# Editing a helical minibinder against Ruminobacter phosphoglycolate phosphatase

The starting design is a 65-residue minibinder that lays two helices against phosphoglycolate phosphatase from Ruminobacter.

Target sequence: MSSNYEAVLFDLDGTLLDTALDLGKATNHVLSLYNRGPISDDTARMYASDGMRALLKSGIPEEEQAQYDFEKMRLEFLPYYHEHIADRTCYFDGTAELINALKKNGIPYAVVTSKPDHLACRVLGKFKELSDIGVIVGCDTLPVSKPNPEPLLYACRKLNVEPKNCLYVGDHIRDIEAGHNADMKTALALWGYIRDKEHPEVFGADFVAKDFRELAGIIGISL

Starting binder sequence: MSEAEEDLAEIPEILESIKRLMDNIEEARKRGDEETAEELIDDLEDELELLEYFMERYAERKAKQ

Folding the sequences together gives this model.
Amino acid sequence: MSSNYEAVLFDLDGTLLDTALDLGKATNHVLSLYNRGPISDDTARMYASDGMRALLKSGIPEEEQAQYDFEKMRLEFLPYYHEHIADRTCYFDGTAELINALKKNGIPYAVVTSKPDHLACRVLGKFKELSDIGVIVGCDTLPVSKPNPEPLLYACRKLNVEPKNCLYVGDHIRDIEAGHNADMKTALALWGYIRDKEHPEVFGADFVAKDFRELAGIIGISL
Amino acid sequence: MSEAEEDLAEIPEILESIKRLMDNIEEARKRGDEETAEELIDDLEDELELLEYFMERYAERKAKQ
């Protein structure tokens, strides 16, 4: 057997692509309109999973935040981020190699993301190795969201695979919970947007991968 | 393609997302899943703001032609 799994499902942000770089860029664009910031790339990664309001607040001292209209700032953030979604976004080290190894070994894969489908397609389309992905489940695809298992179950149906024979890879507790709710094995992407990387066991994943080489080992393929 | 035409070209995909979100919100509410419905409403609000942005910018750019 050349693989331990029939298919591999991935989260997008903080797993396949370092999208916090453009979330941070959009944050800094808006903050500059108010003579604030910039926030660092590390700060952007720290708050990327908490949403645009948290990102904006991270660049303003807490005692001053009441002076700002964060709903107005969100209106300034959204279109900028939309138009700049792939300016700085890049692969994590090893993403391209792993995707190519999955293709070489005939292992189907899918993306299950909290982004709307059109944004996921836009950013994935900028990356050669990801541009031909056939199954993408966005936040607008189904009337449910992670940690509900249905986005993962839907992806498995589209791939024509059994969930129990699949691996779900993500960087957030919701990903791990969704995978287990779907009766899948889970791998924590330790390279993702995780604040405490010294205690990965609290996520309860079946595996912890520190990088894509370890993930390839879990899948049972060579890079 | 002019800048106005580029703005117009963004609208169809945003509208399709809005339509899916509205249907999904209705379905979540019919099954009593108010937590999911509220999350989808937040997503819908973002898409509506994006739609308004491109529609307004299109109109402004078209008026300058």

Helix 1 runs from target His82 and Arg122, which meet binder Glu10, to the target loop spanning Cys139 to Ser145. There, binder Ser17, Arg20 and Leu21 gather around target Asp140, while binder Asn24 and Arg31 hydrogen-bond to the loop backbone. Helix 2 returns past target Pro116 and His118 and along the target helix bearing Arg74 to Glu83, mixing salt bridges with nonpolar packing.

All structures and outcomes here are computed, with each verdict resting on a predicted interface and none on an experiment. Each trial is made on, and compared with, the best design so far, called the incumbent.

## Trial 1: Asn24 to Phe

Changing Asn24 to Phe in helix 1 is predicted to be severely damaging. The asparagine hydrogen-bonds to the backbone of target Asp140 and Leu142. Phenylalanine lies along target Asp140 to Pro143 but cannot make these bonds. Although binder Arg20 picks up a backbone bond to target Asp140, the new contacts seem a poor substitute for the amide.

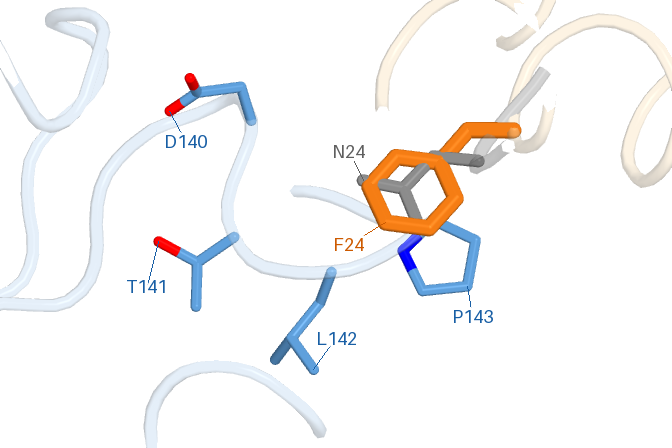
Asn24 to Phe, with the old side chain in gray, the new one in orange and target Asp140, Thr141, Leu142 and Pro143 in blue. The close-ups each come from a single predicted structure, whose polar contacts are dashed; the discussion ignores those that don't recur across predictions.

## Trial 2: Asn24 to Phe and Glu27 to Met

With Asn24 to Phe and Glu27 to Met together, the design ranks far lower. Glu27, a turn beyond Asn24, normally rests against target Pro143. The edited binder cannot be placed reliably, so its contacts are unknown, but methionine evidently does not rescue the phenylalanine design.

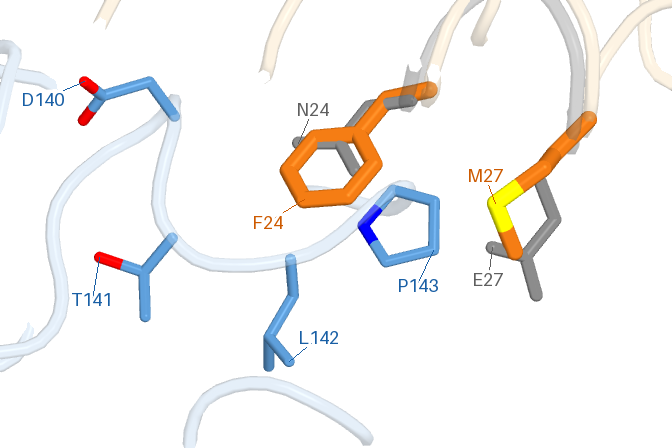
Asn24 to Phe and Glu27 to Met beside target Asp140 to Pro143.

## Trial 3: Glu10 to Trp and Ser17 to Asp

Pairing Glu10 to Trp with Ser17 to Asp sharply reduces predicted binding. In the incumbent's first helix, Glu10 hydrogen-bonds to target His82 and forms a salt bridge with target Arg122, while Ser17 bonds to target Asp140. No dependable pose emerges after the edits. Losing the salt bridge and putting a carboxylate near target Asp140 are both plausible costs.

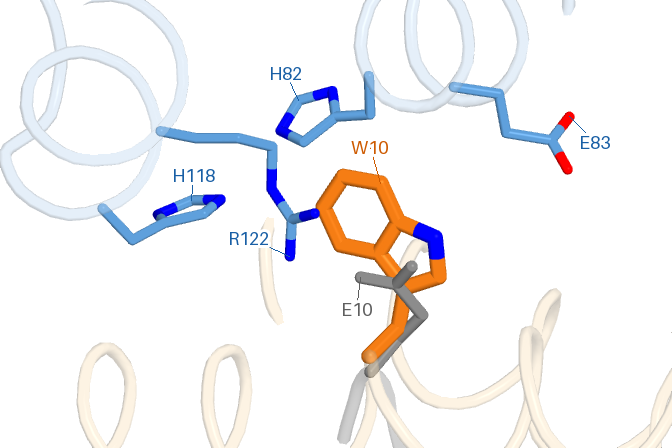
Glu10 to Trp with target His82, Glu83, His118 and Arg122.

## Trial 4: Phe54 to Tyr

Phe54 to Tyr, in helix 2, is predicted to boost binding. Phenylalanine only packs against target His82 and Glu83, whereas tyrosine stays against the histidine and hydrogen-bonds to both. A ring with a hydroxyl probably suits this polar patch better, even though binder Glu10 loses its own bond to target His82. This design becomes the incumbent.

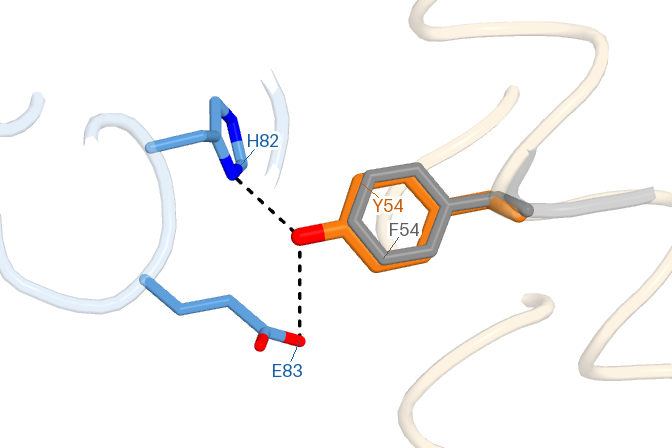
Phe54 to Tyr next to target His82 and Glu83.

## Trial 5: Arg20 to Asn and Thr36 to Asp

Combining Arg20 to Asn with Thr36 to Asp is predicted to diminish binding greatly. The shorter, neutral Asn20 gives up the salt bridge to target Asp140 and scarcely reaches it. Position 36, early in helix 2, only grazes the target loop before and after. Binder Glu47 also loses its packing against target Pro116. This trial alone cannot divide the cost between the edits.

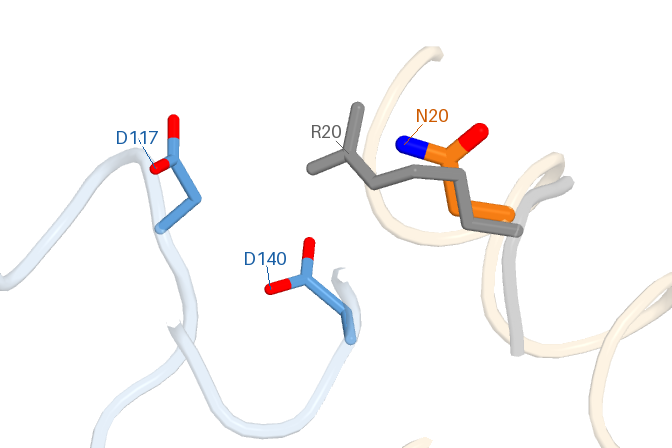
Arg20 to Asn with target Asp117 and Asp140.

## Trial 6: Thr36 to Asp

On its own, Thr36 to Asp ranks lower than the incumbent. Threonine brushes target Pro143 and Val144, and aspartate adds only faint contact with target Ser145 and Asn148, which does not explain the decline. The larger drop in trial 5 suggests that losing Arg20 carries an additional cost in that setting.

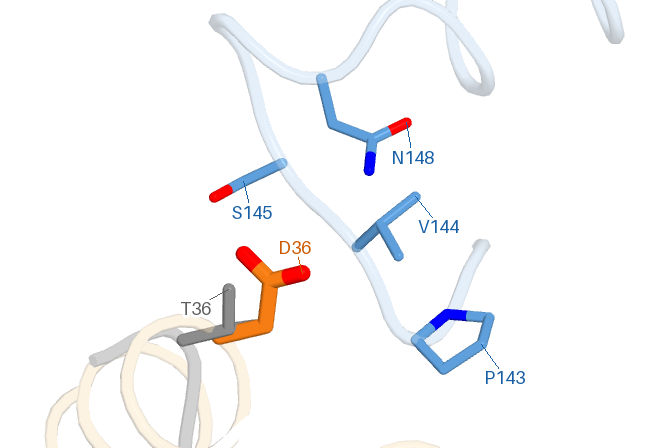
Thr36 to Asp near target Pro143, Val144, Ser145 and Asn148.

## Trial 7: Asn24 to Phe

When Asn24 to Phe is made on the design carrying Tyr54, predicted binding is reduced. The ring contacts target Thr141, Leu142 and Pro143, but the amide's backbone bonds are gone, and binder Glu27 and Leu40 no longer rest on that proline. New hydrogen bonds from binder Arg20 and Tyr53 apparently fail to compensate.

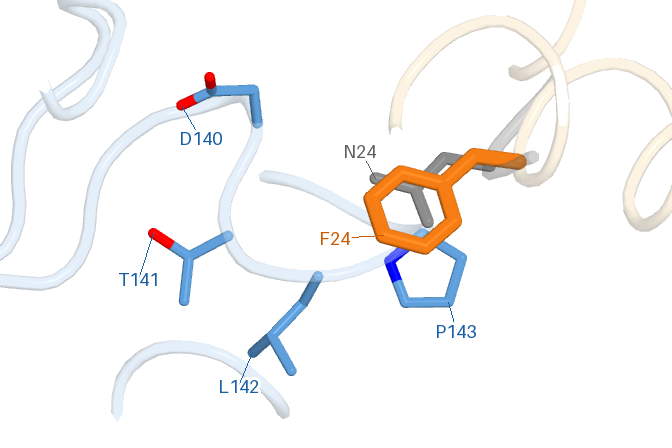
Asn24 to Phe against target Asp140, Thr141, Leu142 and Pro143.

## Trial 8: Asp23 to Arg and Glu39 to Phe

Asp23 to Arg together with Glu39 to Phe is predicted to be damaging. Position 23, in helix 1, makes no lasting target contact with either side chain. In helix 2, Glu39 hydrogen-bonds to target Ser145, while phenylalanine finds no stable partner. Binder Asp43 also loses contact with target Cys139. These losses may matter, though the charge reversal at 23 could contribute.

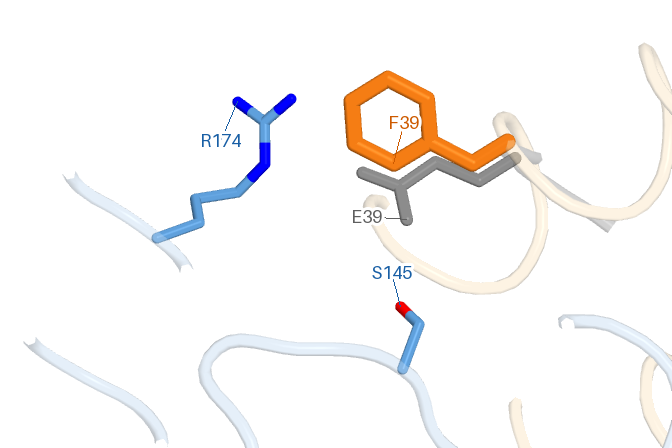
Glu39 to Phe with target Ser145 and Arg174.

## Trial 9: Glu39 to Tyr

The single edit Glu39 to Tyr is predicted to diminish binding. The bond to target Ser145 again disappears without replacement, as does the packing of binder Asp43 on target Cys139. Binder Arg20 also stops packing on target Asp140. The resemblance to trial 8 suggests that aromatic rings find little to rest on here.

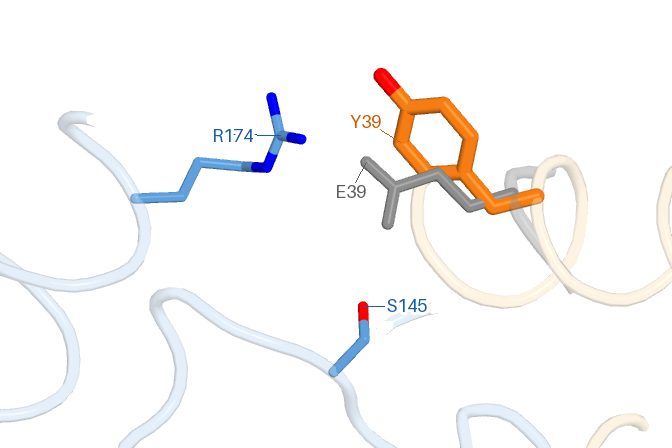
Glu39 to Tyr with target Ser145 and Arg174.

## Trial 10: Asp43 to His and Glu47 to His

Changing Asp43 to His and Glu47 to His, a turn apart in helix 2, is predicted to be advantageous. His43 keeps the contact with target Cys139 and adds target Pro116. His47, like the glutamate, lies against target Pro116 and His118 and hydrogen-bonds to the latter.

Nearby, binder Arg20 gains a salt bridge to target Asp117, binder Leu40 shifts from target Pro143 to Asp140, and binder Ser17 loses its bond to that aspartate. Added packing and less negative charge near the target's aspartates may both help, but neither edit can be credited alone. Both are carried into the new incumbent.

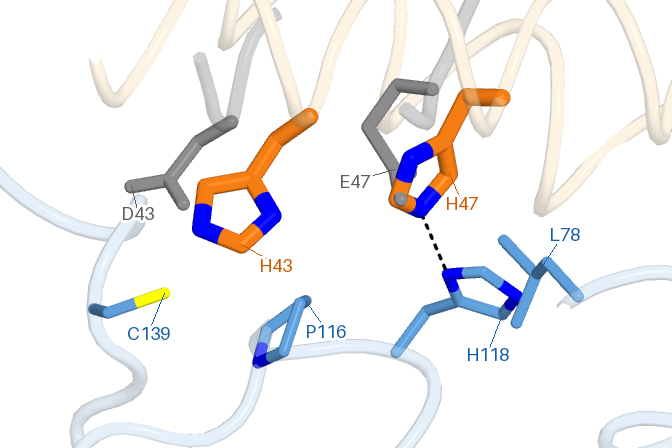
Asp43 to His and Glu47 to His among target Leu78, Pro116, His118 and Cys139.

## Trial 11: Arg20 to Asn

Arg20 to Asn leaves predicted binding essentially unchanged. Asparagine loses the salt bridge to target Asp117 and the packing on target Thr141, and binder Asn24 loses its bond to target Leu142. The contacts do not explain why this costs so little. Comparison with trial 5 suggests that the value of Arg20 depends on the surrounding sequence. The incumbent stays.

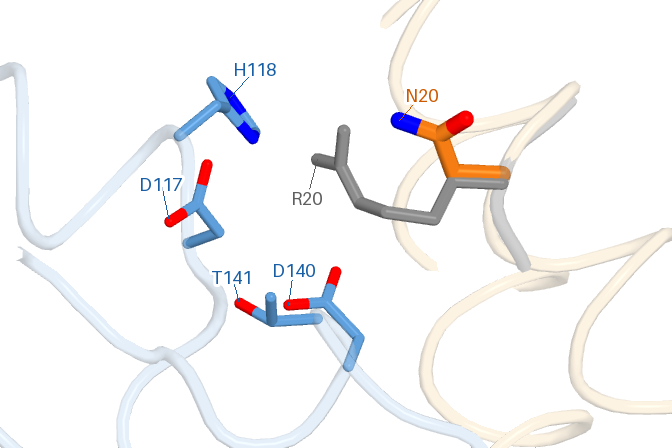
Arg20 to Asn with target Asp117, His118, Asp140 and Thr141.

## Trial 12: Thr36 to Asp and Tyr53 to Phe

The pair Thr36 to Asp and Tyr53 to Phe is predicted to be tolerated, with no clear gain. Asp36 now packs against target Val144. Farther along helix 2, Phe53 keeps contact with target Pro79 and Glu83 but lacks tyrosine's hydrogen bond to the glutamate. At the loop, binder Asn24 switches a backbone bond from target Leu142 to Thr141, while target Pro143 loses its bond from binder Arg31 and regains contact with binder Leu40. Gains and losses may cancel, and neither edit is kept.

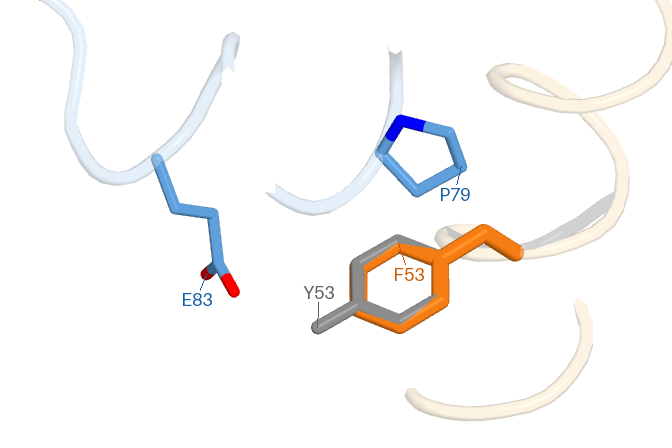
Tyr53 to Phe beside target Pro79 and Glu83.

## Trial 13: Leu21 to His and Glu39 to Lys

The design with Leu21 to His and Glu39 to Lys ranks far lower. His21 retains leucine's packing on target Asp140 and even adds a hydrogen bond. Glu39 only skims target Ser145 in this incumbent, and lysine makes no persistent contact. These changes do not account for so large a drop, and the responsible edit is unresolved.

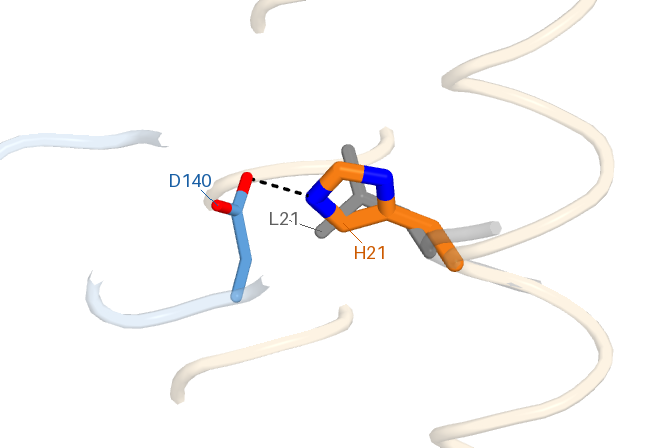
Leu21 to His next to target Asp140.

## Trial 14: Leu21 to Ala and His43 to Phe

After Leu21 to Ala and His43 to Phe, predicted binding is about the same. Alanine no longer reaches target Asp140, but Phe43 does, while still covering target Pro116 and Cys139. Several neighbouring packing contacts also shift. The larger ring may offset the shortened side chain, or each edit may matter little. The incumbent is retained.

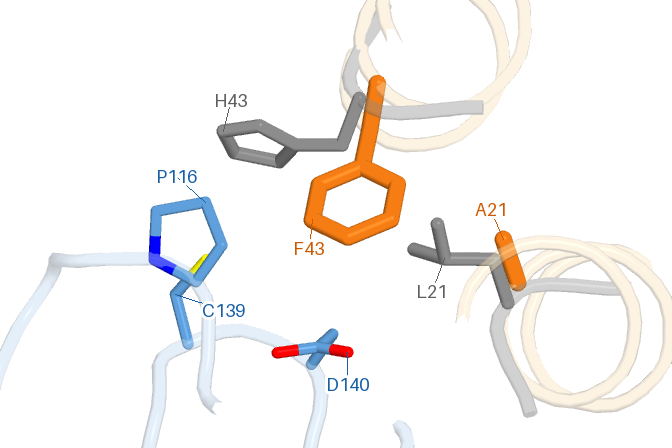
Leu21 to Ala and His43 to Phe with target Pro116, Cys139 and Asp140.

## Trial 15: Asn24 to Phe

On the incumbent carrying His43 and His47, Asn24 to Phe is predicted to be strongly damaging. Packing on target Thr141 to Pro143 again comes at the expense of backbone hydrogen bonds, and binder Arg20, Leu40 and His43 each lose some packing. The recurring penalty suggests that this loop favors a compact hydrogen-bonding partner over a bulky ring.

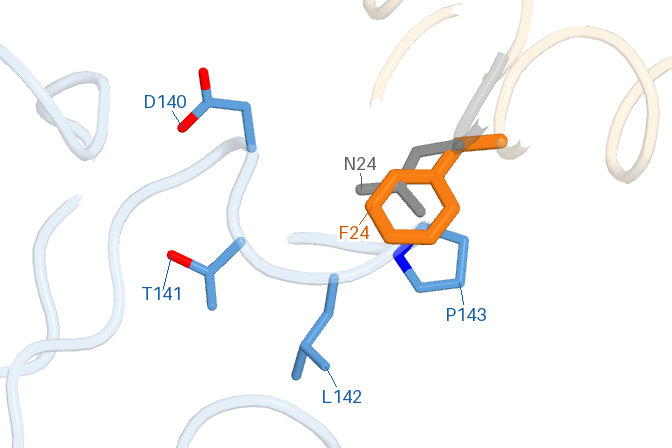
Asn24 to Phe alongside target Asp140 to Pro143.

## Trial 16: Glu27 to Gln and Leu50 to Ile

Glu27 to Gln with Leu50 to Ile greatly reduces predicted binding. Gln27 preserves the contact with target Pro143. In helix 2, Leu50 sits against target Leu78, Pro79 and His82, whereas isoleucine misses the proline. Binder Asp42 also loses its packing and backbone hydrogen bond with target Arg74, although it escapes the like charge of target Glu71. Isoleucine branches closer to the backbone and may fit less well, but its effect is not isolated.

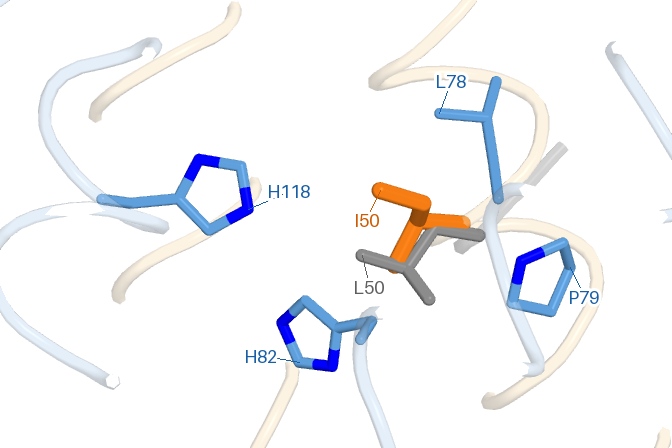
Leu50 to Ile among target Leu78, Pro79, His82 and His118.

## The resulting design: Asp43 to His, Glu47 to His and Phe54 to Tyr

The best design overall is that of trial 10, which adds both histidines to the tyrosine from trial 4. It ranks far higher than the start, and its interface is predicted with confidence.

Final binder sequence: MSEAEEDLAEIPEILESIKRLMDNIEEARKRGDEETAEELIDHLEDHLELLEYYMERYAERKAKQ

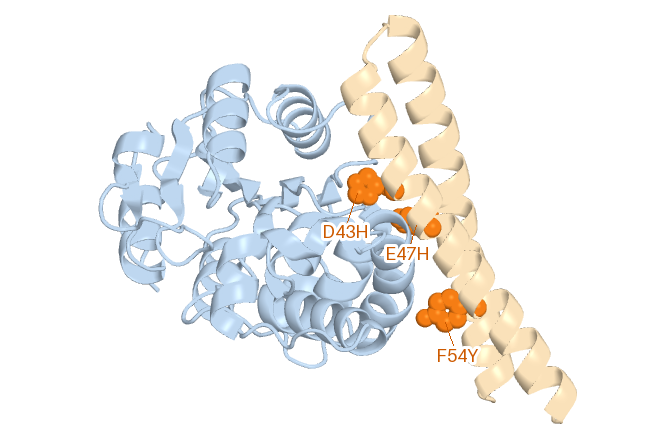
The final complex, with the target in pale blue, the binder in pale orange and the edited side chains His43, His47 and Tyr54 as orange spheres.

## What the predictions favor against this target

At the target loop around Asp140 to Pro143, the predictions favor a small amide at binder position 24 that bonds to the backbone, supported by binder Glu27 and Arg31. Over target Pro116, His118 and Cys139, they prefer histidines at 43 and 47 to the acidic pair. Phenylalanine at 43 is tolerated alongside alanine at 21.

Along the target helix, they favor tyrosine at binder position 54, which offers both packing and hydrogen bonding. The best design also keeps Leu50 on the patch around target Pro79, acidic residues at 42, 45 and 46 facing target Arg74, and Arg57 facing target Glu83, though those charge pairs are never edited directly.

The predictions argue most consistently against binder Phe24, and no design replacing Glu39 matches its incumbent. Edits at binder positions 20 and 36 depend on context and bring no gain. Also best avoided are the binder pairs Trp10 with Asp17, His21 with Lys39, and Gln27 with Ile50, the last showing that even conservative edits can carry a large predicted cost.